# Reshaping a minibinder for a Hyphomicrobiales lipoprotein

The starting design is a 63-residue minibinder that rests two helices against its target, a predicted lipoprotein from Hyphomicrobiales with a conserved Yx(FWY)xxD motif. All structures and binding outcomes here are computed, with no measurements behind them.

Target sequence: MLRMNALAVLMVAIAGLSSAEAKTVEPVKIVKTQNGRVLADPKGMTLYTFDKDHMGRSECTLLCAAVWPPLMATKGQKPSDAWTLVKRANGSMQWAYKGRPLYTYRVDMKPGDISGEGVEGEWHIAKP

Starting binder: QPSREELLFRLLPVLMDEAVNTGDDEIMEQAYELYKKYKDSDNPHAREAMNHIKEKYDKVKAQ

Backbone model:
């Protein structure tokens, strides 16, 4: 098993780093798009804010949230100065940046897509 | 490349099917409100999506 040593170590390290990153690092990435730098989820999918949301309160529920999935916090993730958590009616916790709840858009098909900008005049790319 | 509006109308049937499969009645009712609003749209992608929503909704209600 001549390849086992290098591949096994790399696979373990990647898994461990991914787990640690999900627990202790910012819930988002910064990604370059044709509209400049944007906040993106860990998979690189563009994040958006919704104008009808209130500070710390998400108004996009039910079918809206099925089209615009909230950026959910996972177990072990903690708020920080700019990164707060909004409790949804079903008890799940959604990330907010500077008090604005964050969403992906299911119409976006790949990292870097920004199809949600300007939808209904109420949806906007989240900028760093 | 399809427009983002066309992509949305391709997504809505999927969301309706998901709601039916999970028993999300409130989502099904919201989807049916979209059908009532857009059933006579000039956009053929919208009409196709709305027809799908109505078909699934009627099937659930017939049970």

On the binder's first helix, Arg4 meets target Ser115, while Leu7 and Leu8 lie against target Val107. Binder Leu11 touches target Arg106, which forms a salt bridge with binder Glu18, and binder Leu15 sits on a helical patch of target Leu63, Ala66 and Val67. From the binder's second helix, Glu26, Ile27, Gln30 and Leu34 gather around target Leu62 and Leu63.

## Design 1: Met28Gln

Met28Gln, in the binder's second helix, is predicted to improve binding. Neither side chain keeps up a contact with the target, so the interface doesn't explain the gain. This becomes the working design, the baseline for further swaps.

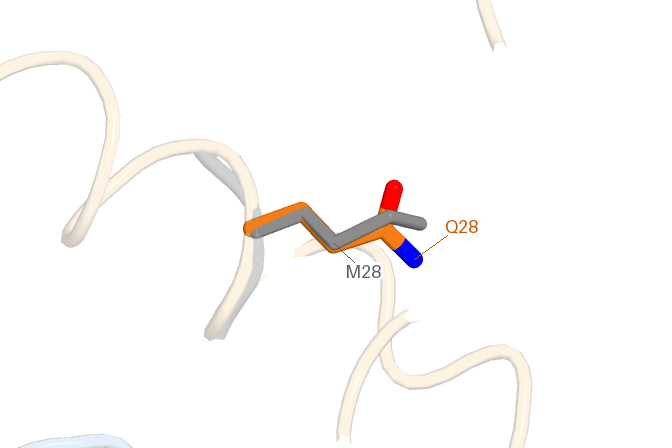
Met28Gln, with the old side chain gray and the new one orange; target residues, blue in close-ups, are too distant to appear here. In every panel, a dashed line is a polar contact in that particular model; only those that persist from model to model count as bonds in the text.

## Design 2: Leu15Tyr

With Leu15Tyr, computed binding goes down sharply. In the working design, this leucine touches target Leu63, Ala66, Val67 and Arg106; with tyrosine, the binder cannot be placed reliably. The larger ring and its hydroxyl may fit poorly on this mostly nonpolar patch. Leucine stays.

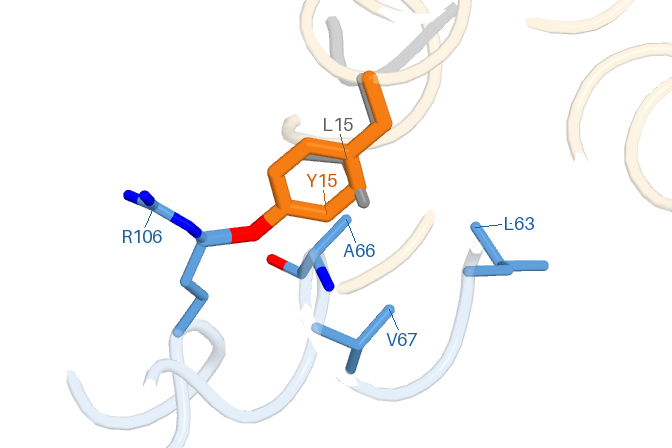
Leu15Tyr beside target Leu63, Ala66, Val67 and Arg106.

## Design 3: Arg4His

Arg4His comes out behind in the prediction. Arginine hydrogen-bonds to the backbone of target Ser115 and Glu117, whereas histidine bonds to target Tyr105 and leans on it, Val107 and Val119. Binder Ile27 also loses touch with target Leu63. The new contacts apparently don't repay the losses, and the swap is dropped.

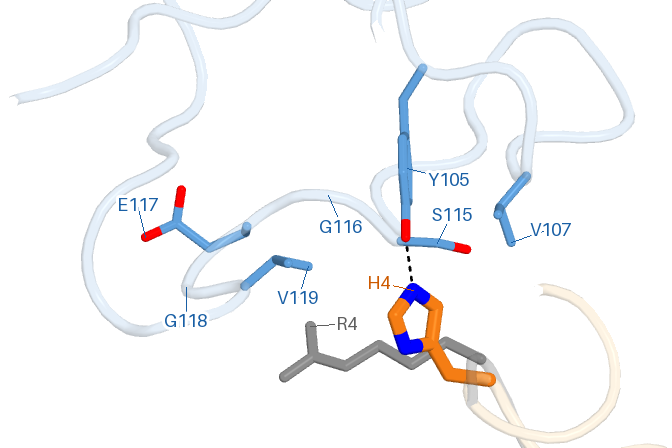
Arg4His among target Tyr105, Val107 and Ser115 through Val119.

## Design 4: Ile27Met

Ile27Met is expected to reduce affinity greatly. Isoleucine nestles against target Leu62 and Leu63, but the methionine version has no dependable binding arrangement. Both are hydrophobic, which suggests that the compact, branched shape matters. The working design keeps isoleucine.

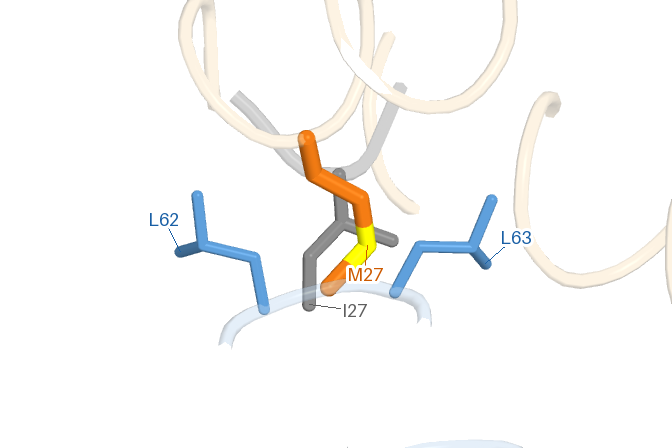
Ile27Met next to target Leu62 and Leu63.

## Design 5: Leu15Gln

Leu15Gln is predicted to impair binding severely. Leucine's fit against target Leu63, Ala66 and Val67 gives way to an uncertain placement of the whole binder. A polar amide probably gains little for shedding its water against these nonpolar side chains. The swap is discarded.

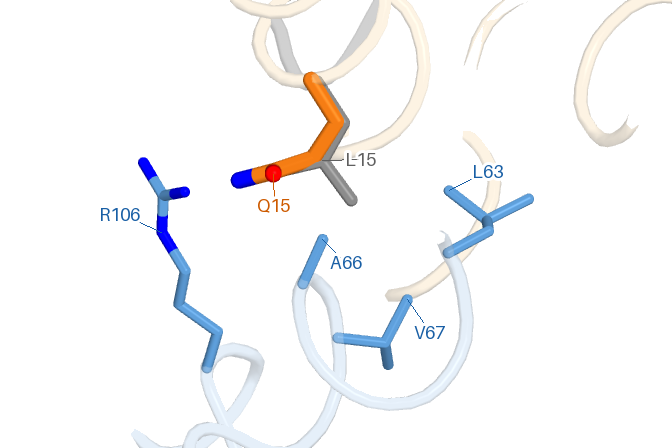
Leu15Gln, overlaid on the earlier design's pose, with target Leu63, Ala66, Val67 and Arg106.

## Design 6: Arg4Ile, Leu11Trp and Ile27Met

Together, Arg4Ile, Leu11Trp and Ile27Met fall far behind in the prediction. Isoleucine cannot make arginine's hydrogen bonds, tryptophan adds bulk where leucine meets target Arg106, and no trustworthy complex emerges. Ile27Met is already damaging alone, so the other two swaps can't be judged. None is kept.

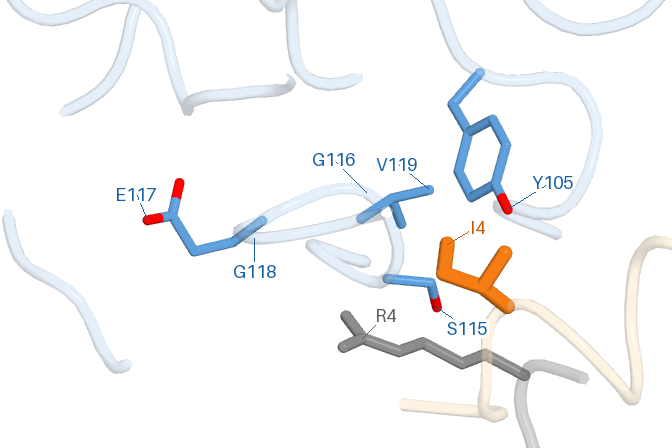
Arg4Ile, overlaid on the earlier design's pose, with target Tyr105 and Ser115 through Val119.

## Design 7: Leu15Ile

With Leu15Ile, computed binding goes up sharply. Isoleucine holds on to target Ala66 and Val67 while giving up leucine's contacts with target Leu63 and Arg106, so contacts alone don't explain the gain. Branching closer to the backbone may suit the patch's contour better. Ile15 enters the working design.

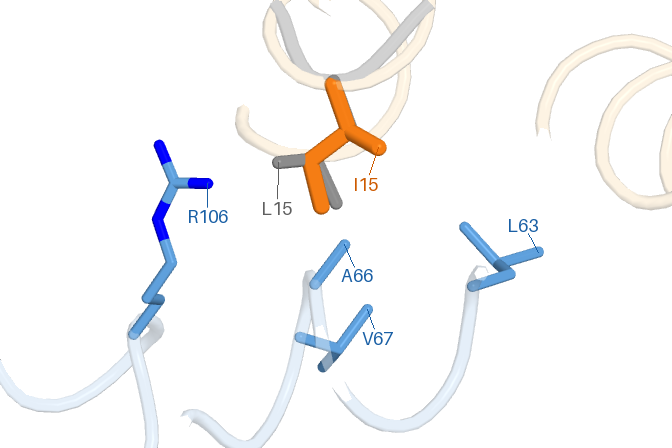
Leu15Ile facing target Leu63, Ala66, Val67 and Arg106.

## Design 8: Ala31Leu

Ala31Leu is expected to enhance affinity. Alanine only grazes target Leu63, while the longer leucine settles against it. Binder Ile15 now reaches that residue too, although binder Leu34 lets go of it. A snugger hydrophobic fit around target Leu63 is a plausible reason, and the swap is carried forward.

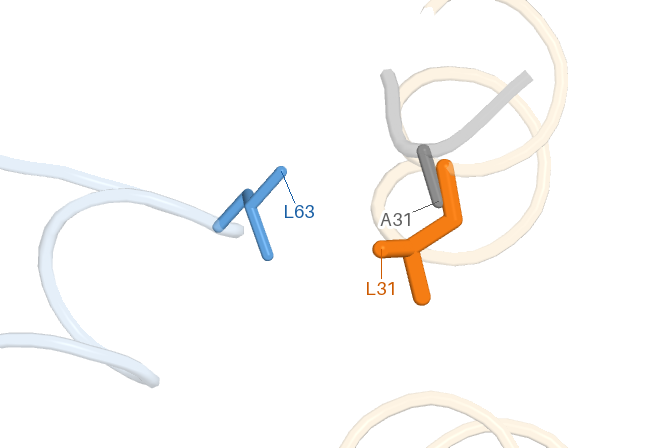
Ala31Leu alongside target Leu63.

## Design 9: Arg4Lys, Leu8Tyr and Pro13Met

The combination of Arg4Lys, Leu8Tyr and Pro13Met comes out ahead in the prediction. Lysine still touches target Ser115, without arginine's hydrogen bonds, and tyrosine takes over leucine's contact with target Val107. Binder Leu11 additionally reaches target Val67.

Binder position 13 has no lasting target contact either way, though removing proline may steady the first helix. No single swap can take the credit, and all three join the working design.

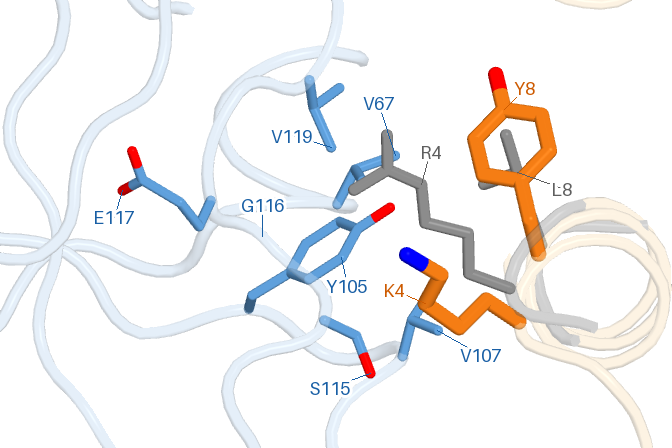
Arg4Lys and Leu8Tyr, with target residues including Val67, Tyr105, Val107 and Ser115.

## Design 10: Leu11Glu

Leu11Glu is predicted to impair binding strongly. Glutamate gives up leucine's contact with target Val67, touches target Val107 and forms a salt bridge with target Arg106, but binder Glu18 loses its own bridge to that arginine. Binder Leu7 also parts from target Met109, and binder Tyr8 shifts from target Val107 to Val67, Trp68 and Val119. Placing a charge in this hydrophobic stretch seems to unsettle its neighbours, so leucine remains.

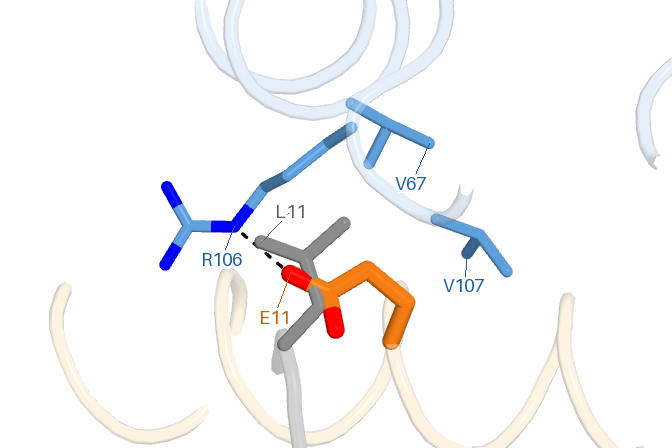
Leu11Glu near target Val67, Arg106 and Val107.

## Design 11: Glu18Ile

Computed binding goes down with Glu18Ile. The salt bridge to target Arg106 disappears, and isoleucine finds no stable partner. Binder Ile15 also loses target Val67, and binder Ile27 loses target Leu63, suggesting that the charge pair helps seat both helices. Glutamate is retained.

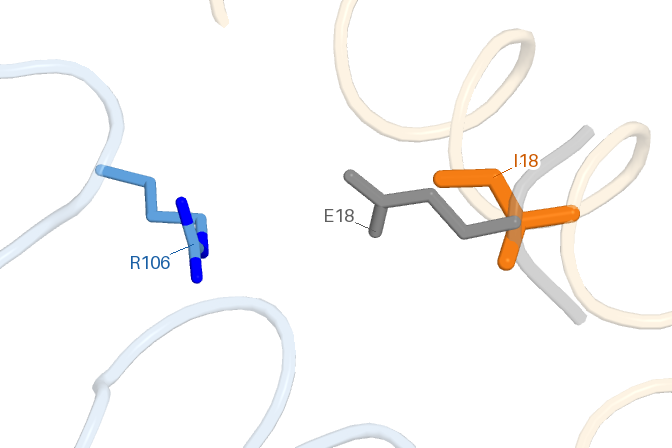
Glu18Ile opposite target Arg106.

## Design 12: Ile15Pro

Ile15Pro is expected to reduce affinity drastically. Isoleucine covers target Leu63, Ala66 and Val67, whereas proline leaves the binder's position unresolved. Lacking a backbone amide hydrogen, proline probably distorts the helix as well as covering less of the patch. Isoleucine stays.

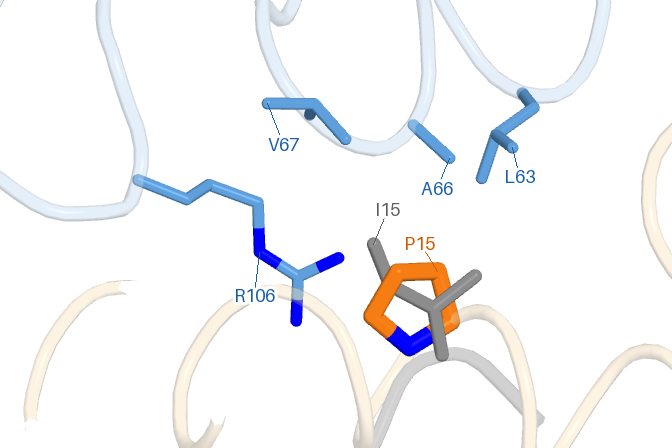
Ile15Pro, overlaid on the earlier design's pose, with target Leu63, Ala66, Val67 and Arg106.

## Design 13: Glu26Arg

Glu26Arg leaves computed binding about level. Both side chains rest against target Leu62, so the contact may depend more on their carbon stems than on their charges. The working design keeps glutamate.

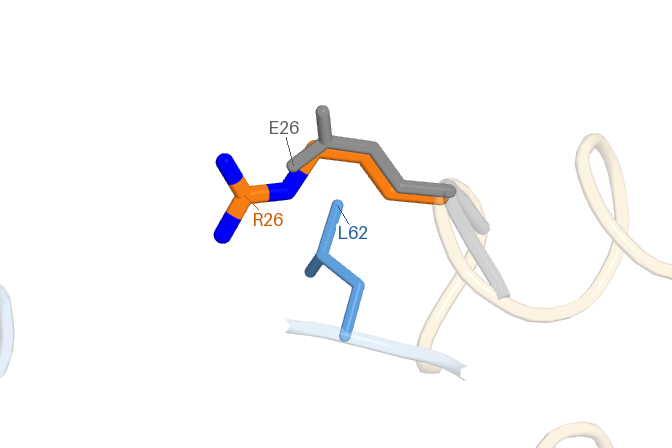
Glu26Arg beside target Leu62.

## Design 14: Leu7Ile

Leu7Ile makes little difference to predicted affinity. Either isomer touches target Val107 and Met109, and this loop surface seems to accept both shapes. The swap is not adopted.

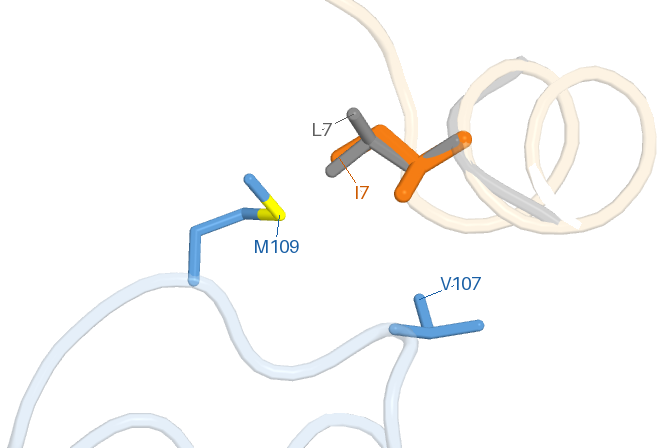
Leu7Ile with target Val107 and Met109.

## Design 15: Leu31Gln

Leu31Gln comes out far behind in the prediction. Leucine lies against target Leu63, but with glutamine no convincing docked arrangement appears. Since the two are similar in size, lost hydrophobic character is the likely cause. Leucine is kept.

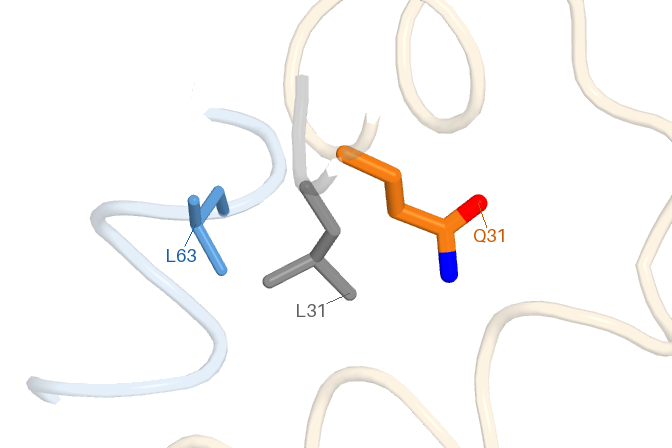
Leu31Gln, overlaid on the earlier design's pose, with target Leu63.

## Design 16: Glu18Leu, Gln30Met and Leu31Met

Combining Glu18Leu, Gln30Met and Leu31Met sends computed binding steeply down. The new side chains cannot supply binder Glu18's salt bridge to target Arg106 or binder Gln30's hydrogen bond to the backbone of target Leu63, and position 31 becomes more flexible. Where the binder sits is now unclear, and the blame can't be assigned to one swap. All three are dropped.

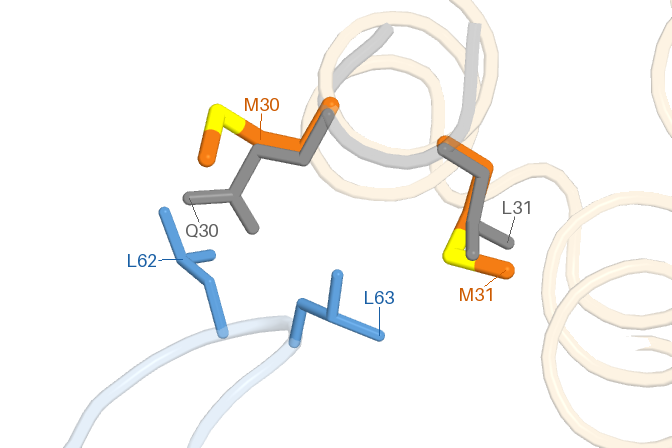
Gln30Met and Leu31Met, overlaid on the earlier design's pose, with target Leu62 and Leu63.

## The resulting binder

Design 9 is the best overall, with predicted binding far better than the start's. It carries Arg4Lys, Leu8Tyr, Pro13Met, Leu15Ile, Met28Gln and Ala31Leu, and its interface is modelled with confidence.

Final binder: QPSKEELYFRLLMVIMDEAVNTGDDEIQEQLYELYKKYKDSDNPHAREAMNHIKEKYDKVKAQ

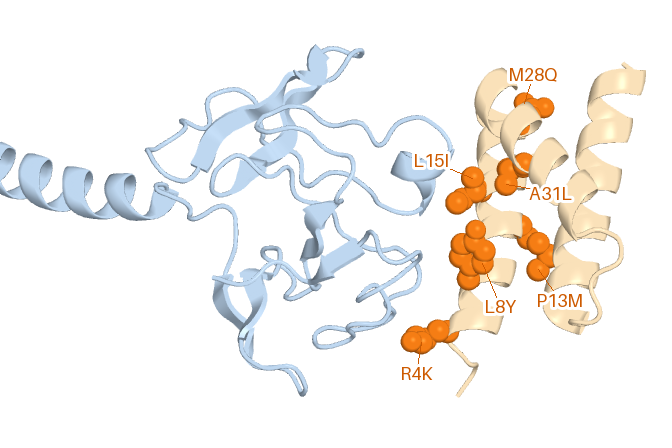
The final complex, with the target pale blue, the binder pale orange and side chains that differ from the start as orange spheres.

## What this target wants from a binder

The predictions favor branched hydrophobic side chains over the target's Leu62, Leu63, Ala66 and Val67. On the binder, that means isoleucine at 15 and 27 and leucine at 11 and 31. They also favor binder Glu18 as the partner for target Arg106. Binder Gln30 adds a hydrogen bond to the target's backbone, though its value is never tested alone.

Other binder positions look more forgiving: 7 takes leucine or isoleucine, and 26 takes glutamate or arginine. Lys4, Tyr8 and Met13 are supported only as a group, while Gln28 is favored without a steady target contact.

The predictions argue against tyrosine, glutamine or proline at binder position 15, methionine at 27, glutamine at 31, histidine at 4 and isoleucine at 18. They also disfavor glutamate at 11, where a new salt bridge comes at the cost of an existing one and of nearby hydrophobic contacts.